Reading the interface of a minibinder against translation initiation factor 2 subunit beta

A tyrosine in a helix near the target's N-terminus stands out at this site, surrounded by side chains from all three helices of the starting 81-residue minibinder. The target is translation initiation factor 2 subunit beta from a Candidatus Woesearchaeota archaeon. Every structure and binding outcome here is computed, not measured.

Target sequence: MKKSDDYESMLSEGLEQLPASVKTKSRFEMPKVTGHVEGNKTIVSNFFQIAKALNVDSKHLMKYLQRELAAPSVIDGQRVVFTRKLSSSMINQKLQDYADLFVLCHVCKKPDTKIESENGVQFLICTACGAKSPIKAKI

Starting binder: GPHYSEKQAKRIVRAQARENIRMARRVLRAKGYSDEDVKMMVDVMRRAARKQLKIVNSDNVEDIARDMMRAAEKVNRKVAQ

Computed backbone of the complex, before any changes:
Amino acid sequence: MKKSDDYESMLSEGLEQLPASVKTKSRFEMPKVTGHVEGNKTIVSNFFQIAKALNVDSKHLMKYLQRELAAPSVIDGQRVVFTRKLSSSMINQKLQDYADLFVLCHVCKKPDTKIESENGVQFLICTACGAKSPIKAKI
Amino acid sequence: GPHYSEKQAKRIVRAQARENIRMARRVLRAKGYSDEDVKMMVDVMRRAARKQLKIVNSDNVEDIARDMMRAAEKVNRKVAQ
Repeated sequence: MKKSDDYESMLSEGLEQLPASVKTKSRFEMPKVTGHVEGNKTIVSNFFQIAKALNVDSKHLMKYLQRELAAPSVIDGQRVVFTRKLSSSMINQKLQDYADLFVLCHVCKKPDTKIESENGVQFLICTACGAKSPIKAKI
Repeated sequence: GPHYSEKQAKRIVRAQARENIRMARRVLRAKGYSDEDVKMMVDVMRRAARKQLKIVNSDNVEDIARDMMRAAEKVNRKVAQ
């Protein structure tokens, strides 16, 4: 068989056909809330963008924040409104806590993770390093 | 060492090819490549594996499977960089 037909050569040619860069960035940056206080309420205008950036279920994130901020919330169009005055730093801290529990690998700290349930116990599975970590927080 | 029948040798190469494809899908998707890019690369890997199946026998199967594994690992490392 000619060298051009060997396994490694063919895989290398395939690799060269892949785009040199991809639209999805490899470096993770923690998203921050955008919003303002209106009377006794706090409006978060980019909530669903945050959930998408973290690749998490928006209802799961909203329930977590309601609990941790001790503030009920409602959906108002594309915004989420908390029924308390909350600073952006308070909300961003709870977002960081959420990511540390449910998004960032407990071993390598990369965001390349997914959640799987086994017999009622949730695990964080890292696709970058292969770690499987139990998630100790309940929502 | 173990002796392989021709059927066993082909089974070993097919198994290595399936594992290589599974891992490549995982690595490419993690890097953010599109479904179309993943499919293109998987199709290349299938064609490359079919050529190995045409030449594999009881005498060369261990060398072929090892070389397939190492080649795929090299590609995966380059993708992940």

That tyrosine is target Tyr7, and its helix continues through Met10, Leu11, Gly14 and Leu15. Each round makes substitutions in the binder and compares the result with the parent, meaning the best design so far.

1. Ala30Phe + Met40Trp + Lys51Glu. Ala30, in helix 1, has no consistent contact, while in helix 2 Met40 lies against target Gln17 and Leu18, and Lys51 against Met10. The variant is predicted to bind more tightly and becomes the parent. Phe30 settles among target Phe28, Leu54, Val103, Leu104 and Pro111, Trp40 adds Gly14, and Glu51 keeps Met10. The pose shifts, bringing binder Arg22 to target Asn55 and binder Met23 to Asp112 and Thr113. Burying a ring in that hydrophobic patch plausibly helps, though the three substitutions share the credit.

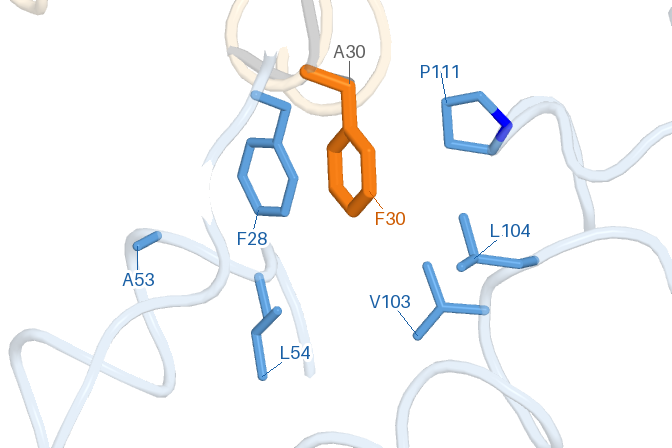
Ala30Phe near target Phe28, Leu54, Val103, Leu104 and Pro111, with the old binder overlaid on the new pose, the old side chain gray, the new orange and target residues blue. The close-ups each come from a single predicted structure, whose polar contacts are dashed; only those that persist from model to model count as bonds in the text.

2. Arg29Val + Arg77Glu. Arg29, in helix 1, rests on target Lys52 and hydrogen-bonds to its backbone despite their like charges; Arg77, in helix 3, grazes Thr127. The pair seems unfavorable to predicted binding, so the parent stays. Val29 touches target Ala53 instead, and Glu77 has no lasting partner. Valine cannot supply arginine's hydrogen bond, which may be part of the cost.

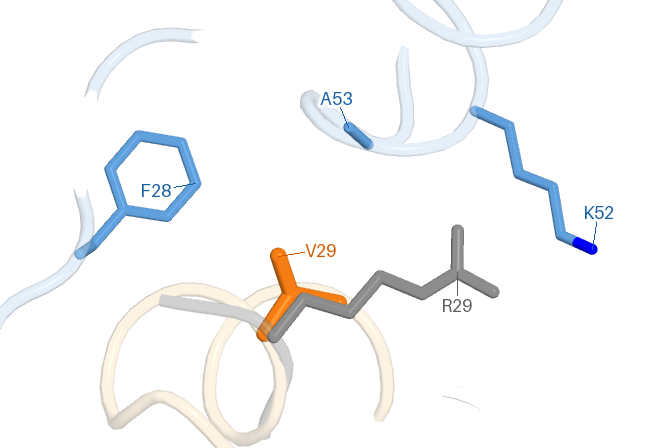
Arg29Val beside target Phe28, Lys52 and Ala53.

3. Gln52Lys + Glu73Gly. Binder Gln52, in helix 2, leans on target Tyr7, and Glu73, in helix 3, on Thr127. The model reports greatly impaired binding, and the pair is dropped. The binder cannot be placed reliably, so there are no new contacts to read. Glycine may loosen helix 3, or lysine may suit the tyrosine's surroundings poorly.

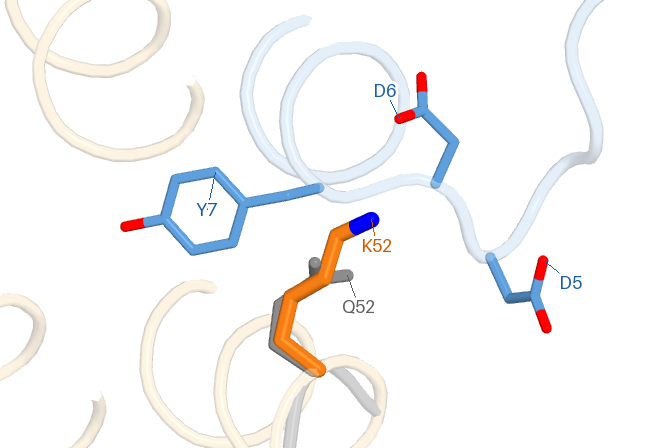
Gln52Lys overlaid on the parent's pose, near target Asp5, Asp6 and Tyr7.

4. Arg26Phe + Phe30Glu + Gln52His. Arg26, in helix 1, hydrogen-bonds to the target backbone at Asn55, Pro111 and Thr113 and lies against Val103. Phe30 fills the hydrophobic patch, and Gln52 touches target Tyr7. With these applied, binding is expected to fall sharply, and the parent stands. No dependable pose emerges. Removing arginine's hydrogen bonds and putting a charge among nonpolar residues could each be damaging.

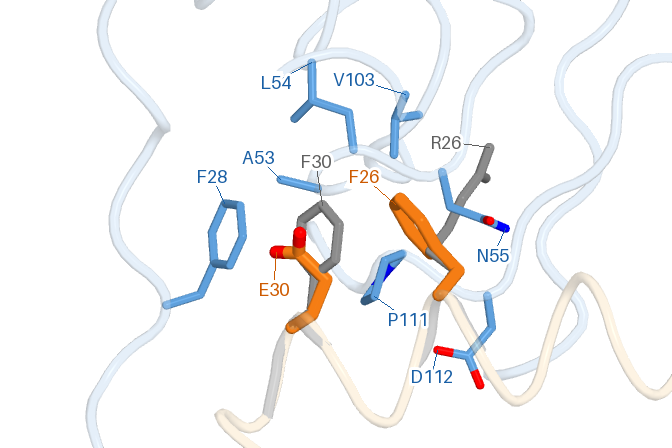
Arg26Phe and Phe30Glu overlaid on the parent's pose, near target Phe28, Leu54, Asn55, Val103 and Pro111.

5. Arg26Val + Met41Leu + Ala72Ser. Arg26 holds the same hydrogen-bond network, Met41 in helix 2 covers target Leu11 and Gly14, and Ala72 in helix 3 brushes Leu11. The complex is predicted to form far less readily, so none is kept. Its arrangement is again uncertain. Losing Arg26 is common to this round and the previous one, which makes it a suspect without isolating it.

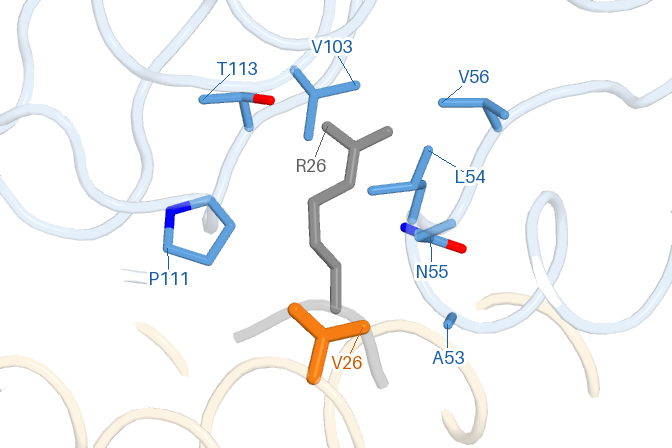
Arg26Val among target Leu54, Asn55, Val103, Pro111 and Thr113.

6. Phe30Ala + Met45Leu + Glu51Lys. Phe30 occupies its patch, Met45 in helix 2 touches target Leu11, and Glu51 touches Met10. This variant is modelled as a much looser binder and is set aside. The model settles on no clear pose. Emptying the patch is a likely contributor, but the starting design also has Ala30 and Lys51, so Leu45 or the combination may matter too.

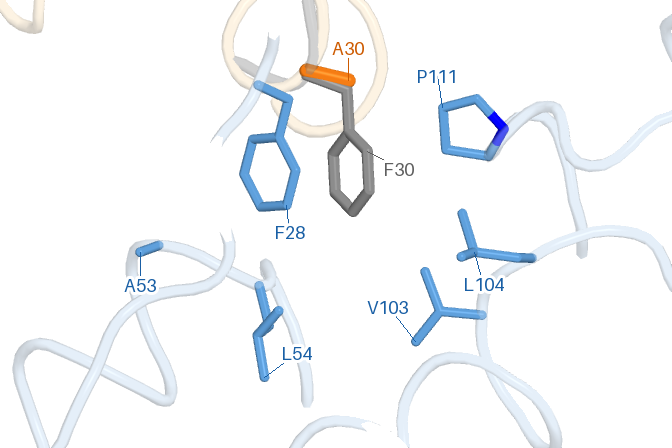
Phe30Ala overlaid on the parent's pose, near target Phe28, Leu54, Val103, Leu104 and Pro111.

7. Met45Ile. The methionine sits against target Leu11. On its own, this substitution appears favorable to predicted binding, and it is carried forward. Ile45 keeps the same partner, while binder Val27 loses touch with target Asp112. The contacts do not explain the gain, though a stiffer, branched side chain may fit the leucine more snugly.

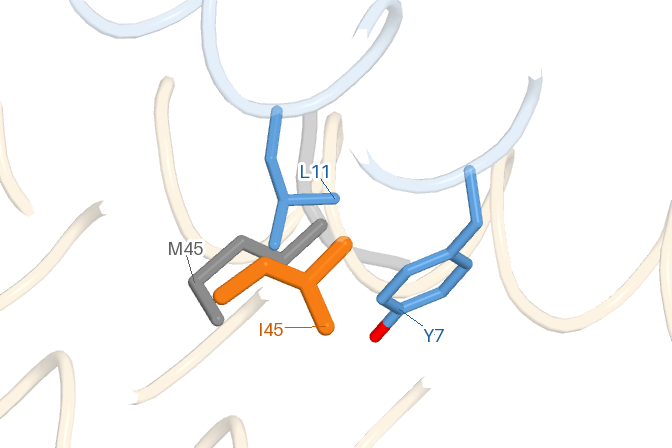
Met45Ile next to target Tyr7 and Leu11.

8. Met41Pro. Met41 spans target Leu11 and Gly14. The computed result is impaired binding, so methionine stays. Pro41 meets target Leu15 and Leu18 instead, and its neighbors rearrange: binder Asp37 trades Leu18 and Pro19 for Val22, and Trp40 leaves Gln17. Proline lacks the backbone NH a helix needs, so it probably distorts helix 2.

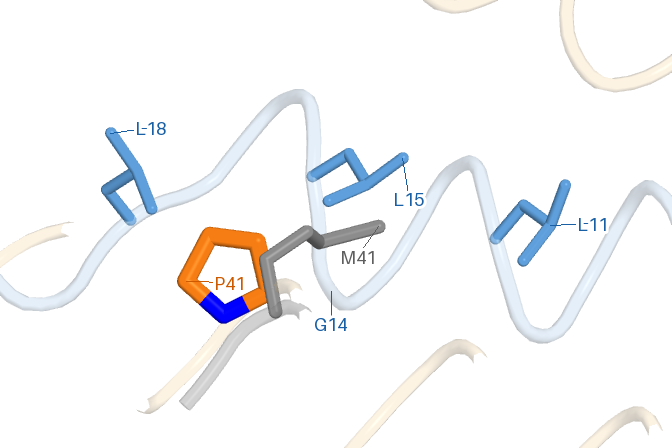
Met41Pro facing target Leu11, Gly14, Leu15 and Leu18.

9. Arg25Tyr. Arg25, in helix 1, only skims target Asn55. With tyrosine there, predicted binding is greatly reduced, and the parent is retained. Tyr25 presses on target Lys52 and Asn55, but Lys52 loses both its hydrogen bond from binder Arg29 and its salt bridge with binder Asp35. The ring apparently displaces polar interactions worth more than its own packing.

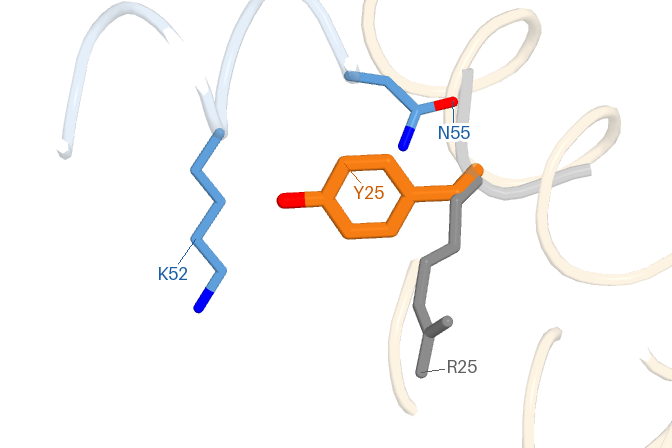
Arg25Tyr beside target Lys52 and Asn55.

10. Glu19Asp + Val27Phe + Arg47Tyr. All three binder residues make only glancing contact: Glu19 and Val27 in helix 1 with target Lys114 and Asp112, and Arg47 in helix 2 with Met10. The modelled complex forms far less readily, and the set is discarded. No trustworthy pose is available to show why. A lightly touching position may simply lack room for an aromatic ring.

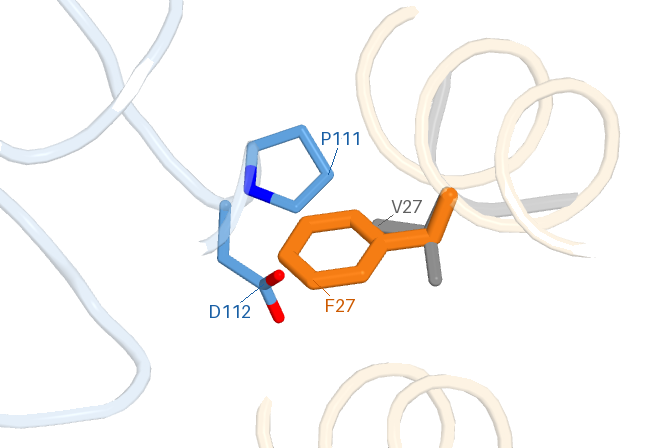
Val27Phe overlaid on the parent's pose, near target Pro111 and Asp112.

11. Arg77Leu. In the current parent, Arg77 hydrogen-bonds to the backbone of target Thr127. The variant is predicted to be a much looser binder, so arginine remains. Leu77 rests on target Ala128 instead. Neither leucine nor the glutamate of round 2 offers a side-chain donor to a backbone carbonyl, which suggests this spot prefers one.

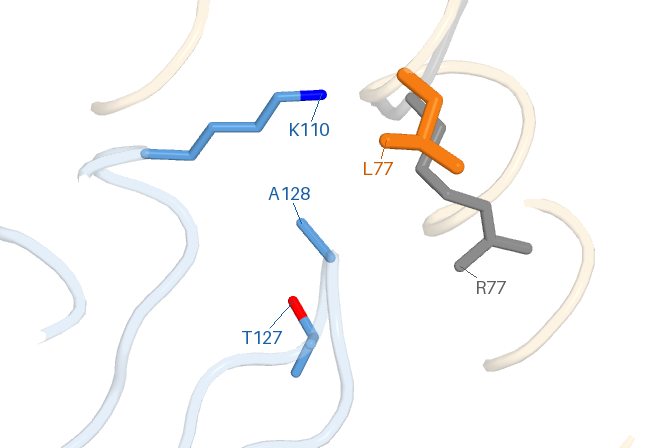
Arg77Leu near target Lys110, Thr127 and Ala128.

12. Arg22Trp + Val79Asp. Arg22, in helix 1, hydrogen-bonds to the backbone of target Thr113 and, through its own backbone, to Asn55. Val79, in the binder's tail, touches target Leu15. Together the substitutions look favorable to predicted binding, giving a new parent. Trp22 keeps only the Asn55 bond, and Asp79 makes no regular contact. Elsewhere, binder Glu19 gains a salt bridge to target Lys114, Val27 regains Asp112, and Met41 moves from Gly14 to Leu15, while binder Tyr33 and Asp37 lose some packing. The benefit may come from this resettling, and neither substitution can claim it alone.

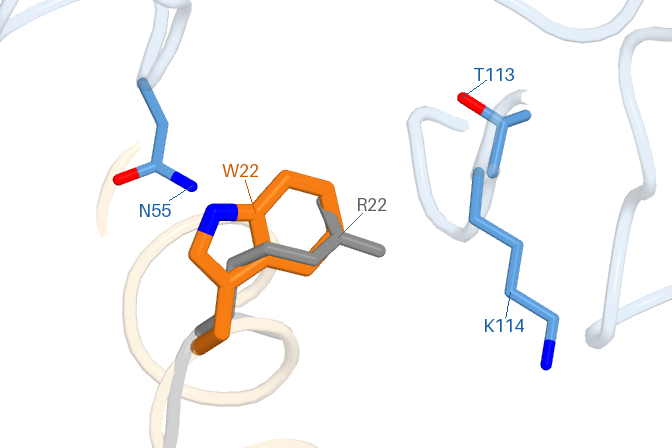
Arg22Trp near target Asn55, Thr113 and Lys114.

13. Met23Phe + Arg29Tyr. Met23, in helix 1, lies over target Asp112 and Thr113, and Arg29 now hydrogen-bonds to Asn55 as well as the Lys52 backbone. The model indicates impaired binding, leaving the parent in place. Phe23 extends to target Lys114 and Thr127, while Tyr29 lies on Lys52 and Ala53 without either hydrogen bond. The extra packing apparently does not repay the lost polar contacts.

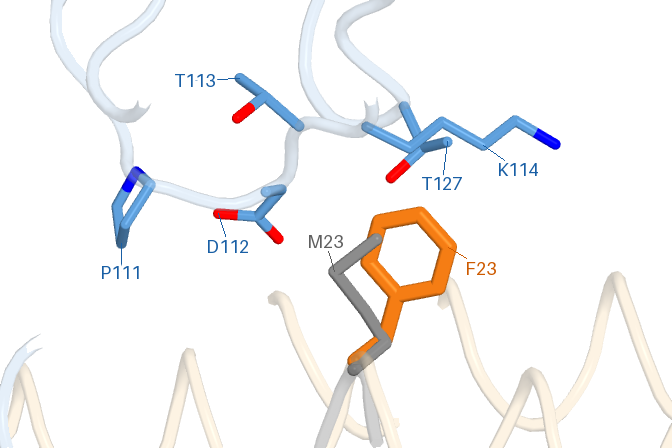
Met23Phe beside target Asp112, Thr113, Lys114 and Thr127.

14. Met23Gln + Trp40Ala. Met23 covers target Asp112 and Thr113, while Trp40 lies on Leu18 and Pro19 and hydrogen-bonds to the Gly14 backbone. Binding is expected to be reduced, and neither is adopted. Gln23 finds a hydrogen bond to the backbone of target Thr113, but Ala40 falls out of contact. Losing the indole's broad surface is a plausible cost, although position 23 may contribute.

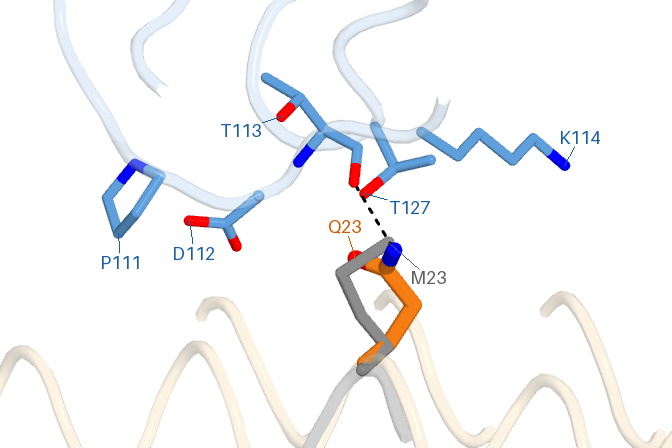
Met23Gln near target Pro111, Asp112 and Thr113.

15. Arg29Met + Glu51Thr + Met68Lys. Arg29 bonds to target Lys52 and Asn55, Glu51 touches Met10 near the like-charged Asp5, and Met68 in helix 3 flanks Tyr7. The complex is computed to form far less readily, so the parent holds. Met29 and Thr51 barely reach the target, Lys68 still meets Tyr7, and binder Lys78 loses its hydrogen bond to target Ser12. Once more the Arg29 bonds disappear, but a charge against the tyrosine could also hurt.

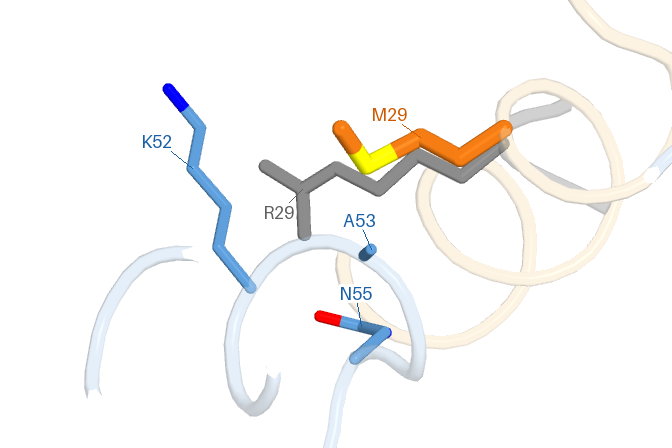
Arg29Met beside target Lys52, Ala53 and Asn55.

16. Arg25Glu + Phe30Met + Gln81Lys. Arg25 grazes target Asn55, Phe30 fills the hydrophobic patch, and the terminal Gln81 has no steady partner. The variant is predicted to bind more loosely and is not kept. Glu25 and Lys81 are as lightly involved as their predecessors, while Met30 holds most of the patch but misses target Leu104. Methionine probably fills the space less well, though the charge changes could also count.

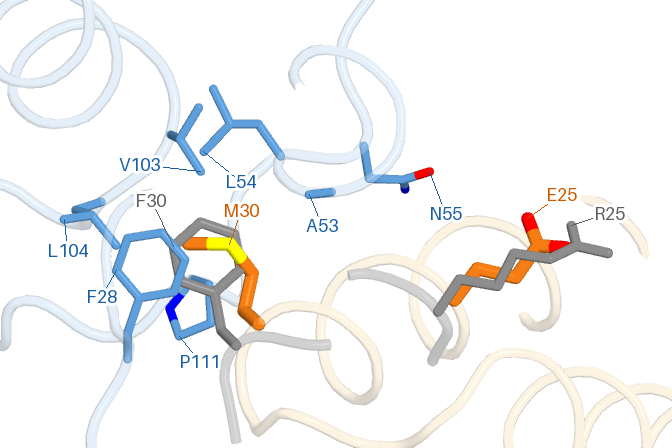
Phe30Met and Arg25Glu near target Phe28, Leu54, Asn55, Val103, Leu104 and Pro111.

17. Lys39Asn + Glu73Tyr. Lys39, in helix 2, stays clear of the target, and Glu73 touches target Thr127. The pair seems inconsequential for predicted binding, and the parent continues. Asn39 is also out of contact, and Tyr73 keeps Thr127. Position 73 evidently does not need a negative charge, so the trouble in round 3 more likely involves glycine itself or Gln52Lys.

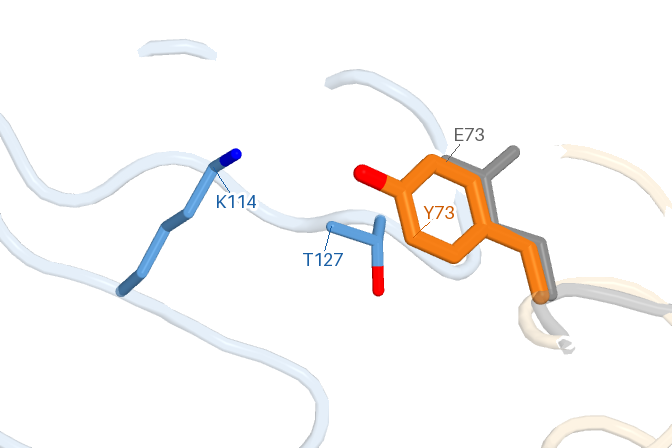
Glu73Tyr near target Lys114 and Thr127.

18. Ala80Glu. Ala80, in the binder's tail, has no persistent contact. Modelled binding is essentially unaltered, so alanine stays. Glu80 forms a salt bridge with target Lys110 but also approaches the like-charged Asp112. Attraction and repulsion may cancel, and an exposed ion pair on a flexible end is often worth little.

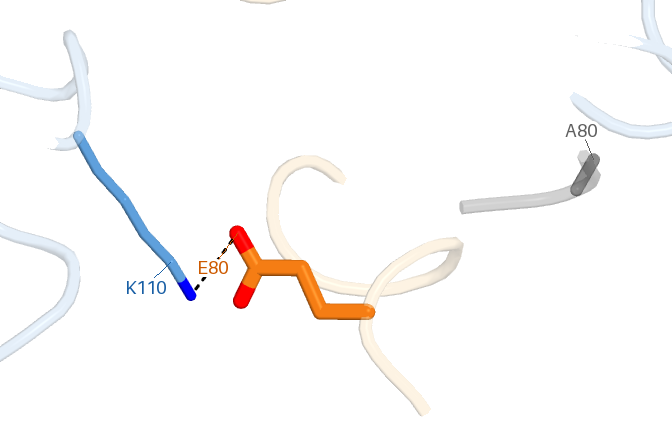
Ala80Glu beside target Lys110, with the old binder overlaid on the new pose.

The best design is the parent from round 12, carrying Arg22Trp + Ala30Phe + Met40Trp + Met45Ile + Lys51Glu + Val79Asp. It is predicted to bind far better than the start, with a confidently modelled interface.

Final binder: GPHYSEKQAKRIVRAQARENIWMARRVLRFKGYSDEDVKWMVDVIRRAAREQLKIVNSDNVEDIARDMMRAAEKVNRKDAQ

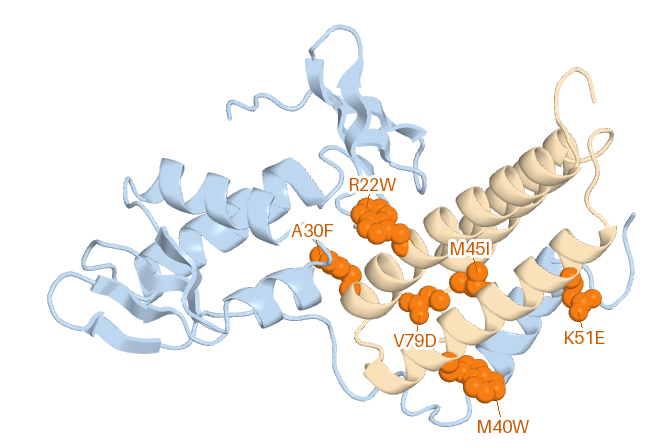
The whole final complex, with the target pale blue, the binder pale orange and side chains that differ from the start as orange spheres.

The predictions favor a binder that holds two surfaces together. Along the target's N-terminal helix, they favor mostly nonpolar cover: binder Trp40 by target Gly14 and Leu18, Met41 and Ile45 on Leu11, and Ala48, Gln52, Met68 and Ala71 around Tyr7, with binder Lys74 pairing with target Glu8. On the second surface, they favor an aromatic ring at binder position 30, in the patch formed by target Phe28, Leu54, Val103, Leu104 and Pro111.

Around that patch, long hydrogen-bond donors appear to suit the target's exposed backbone: binder Arg26 toward Asn55 and Thr113, and Arg29 toward Lys52. The evidence for these, as for Phe30 and Trp40, comes from combined substitutions. Arginine at binder position 77 is directly favored over leucine, although its bond to target Thr127 is not a steady feature of the final model.

The predictions argue against proline at binder position 41, a ring at 25 that disrupts the contacts to target Lys52, and trading polar anchors for hydrophobic bulk. An added salt bridge from the binder's tail brings no predicted gain.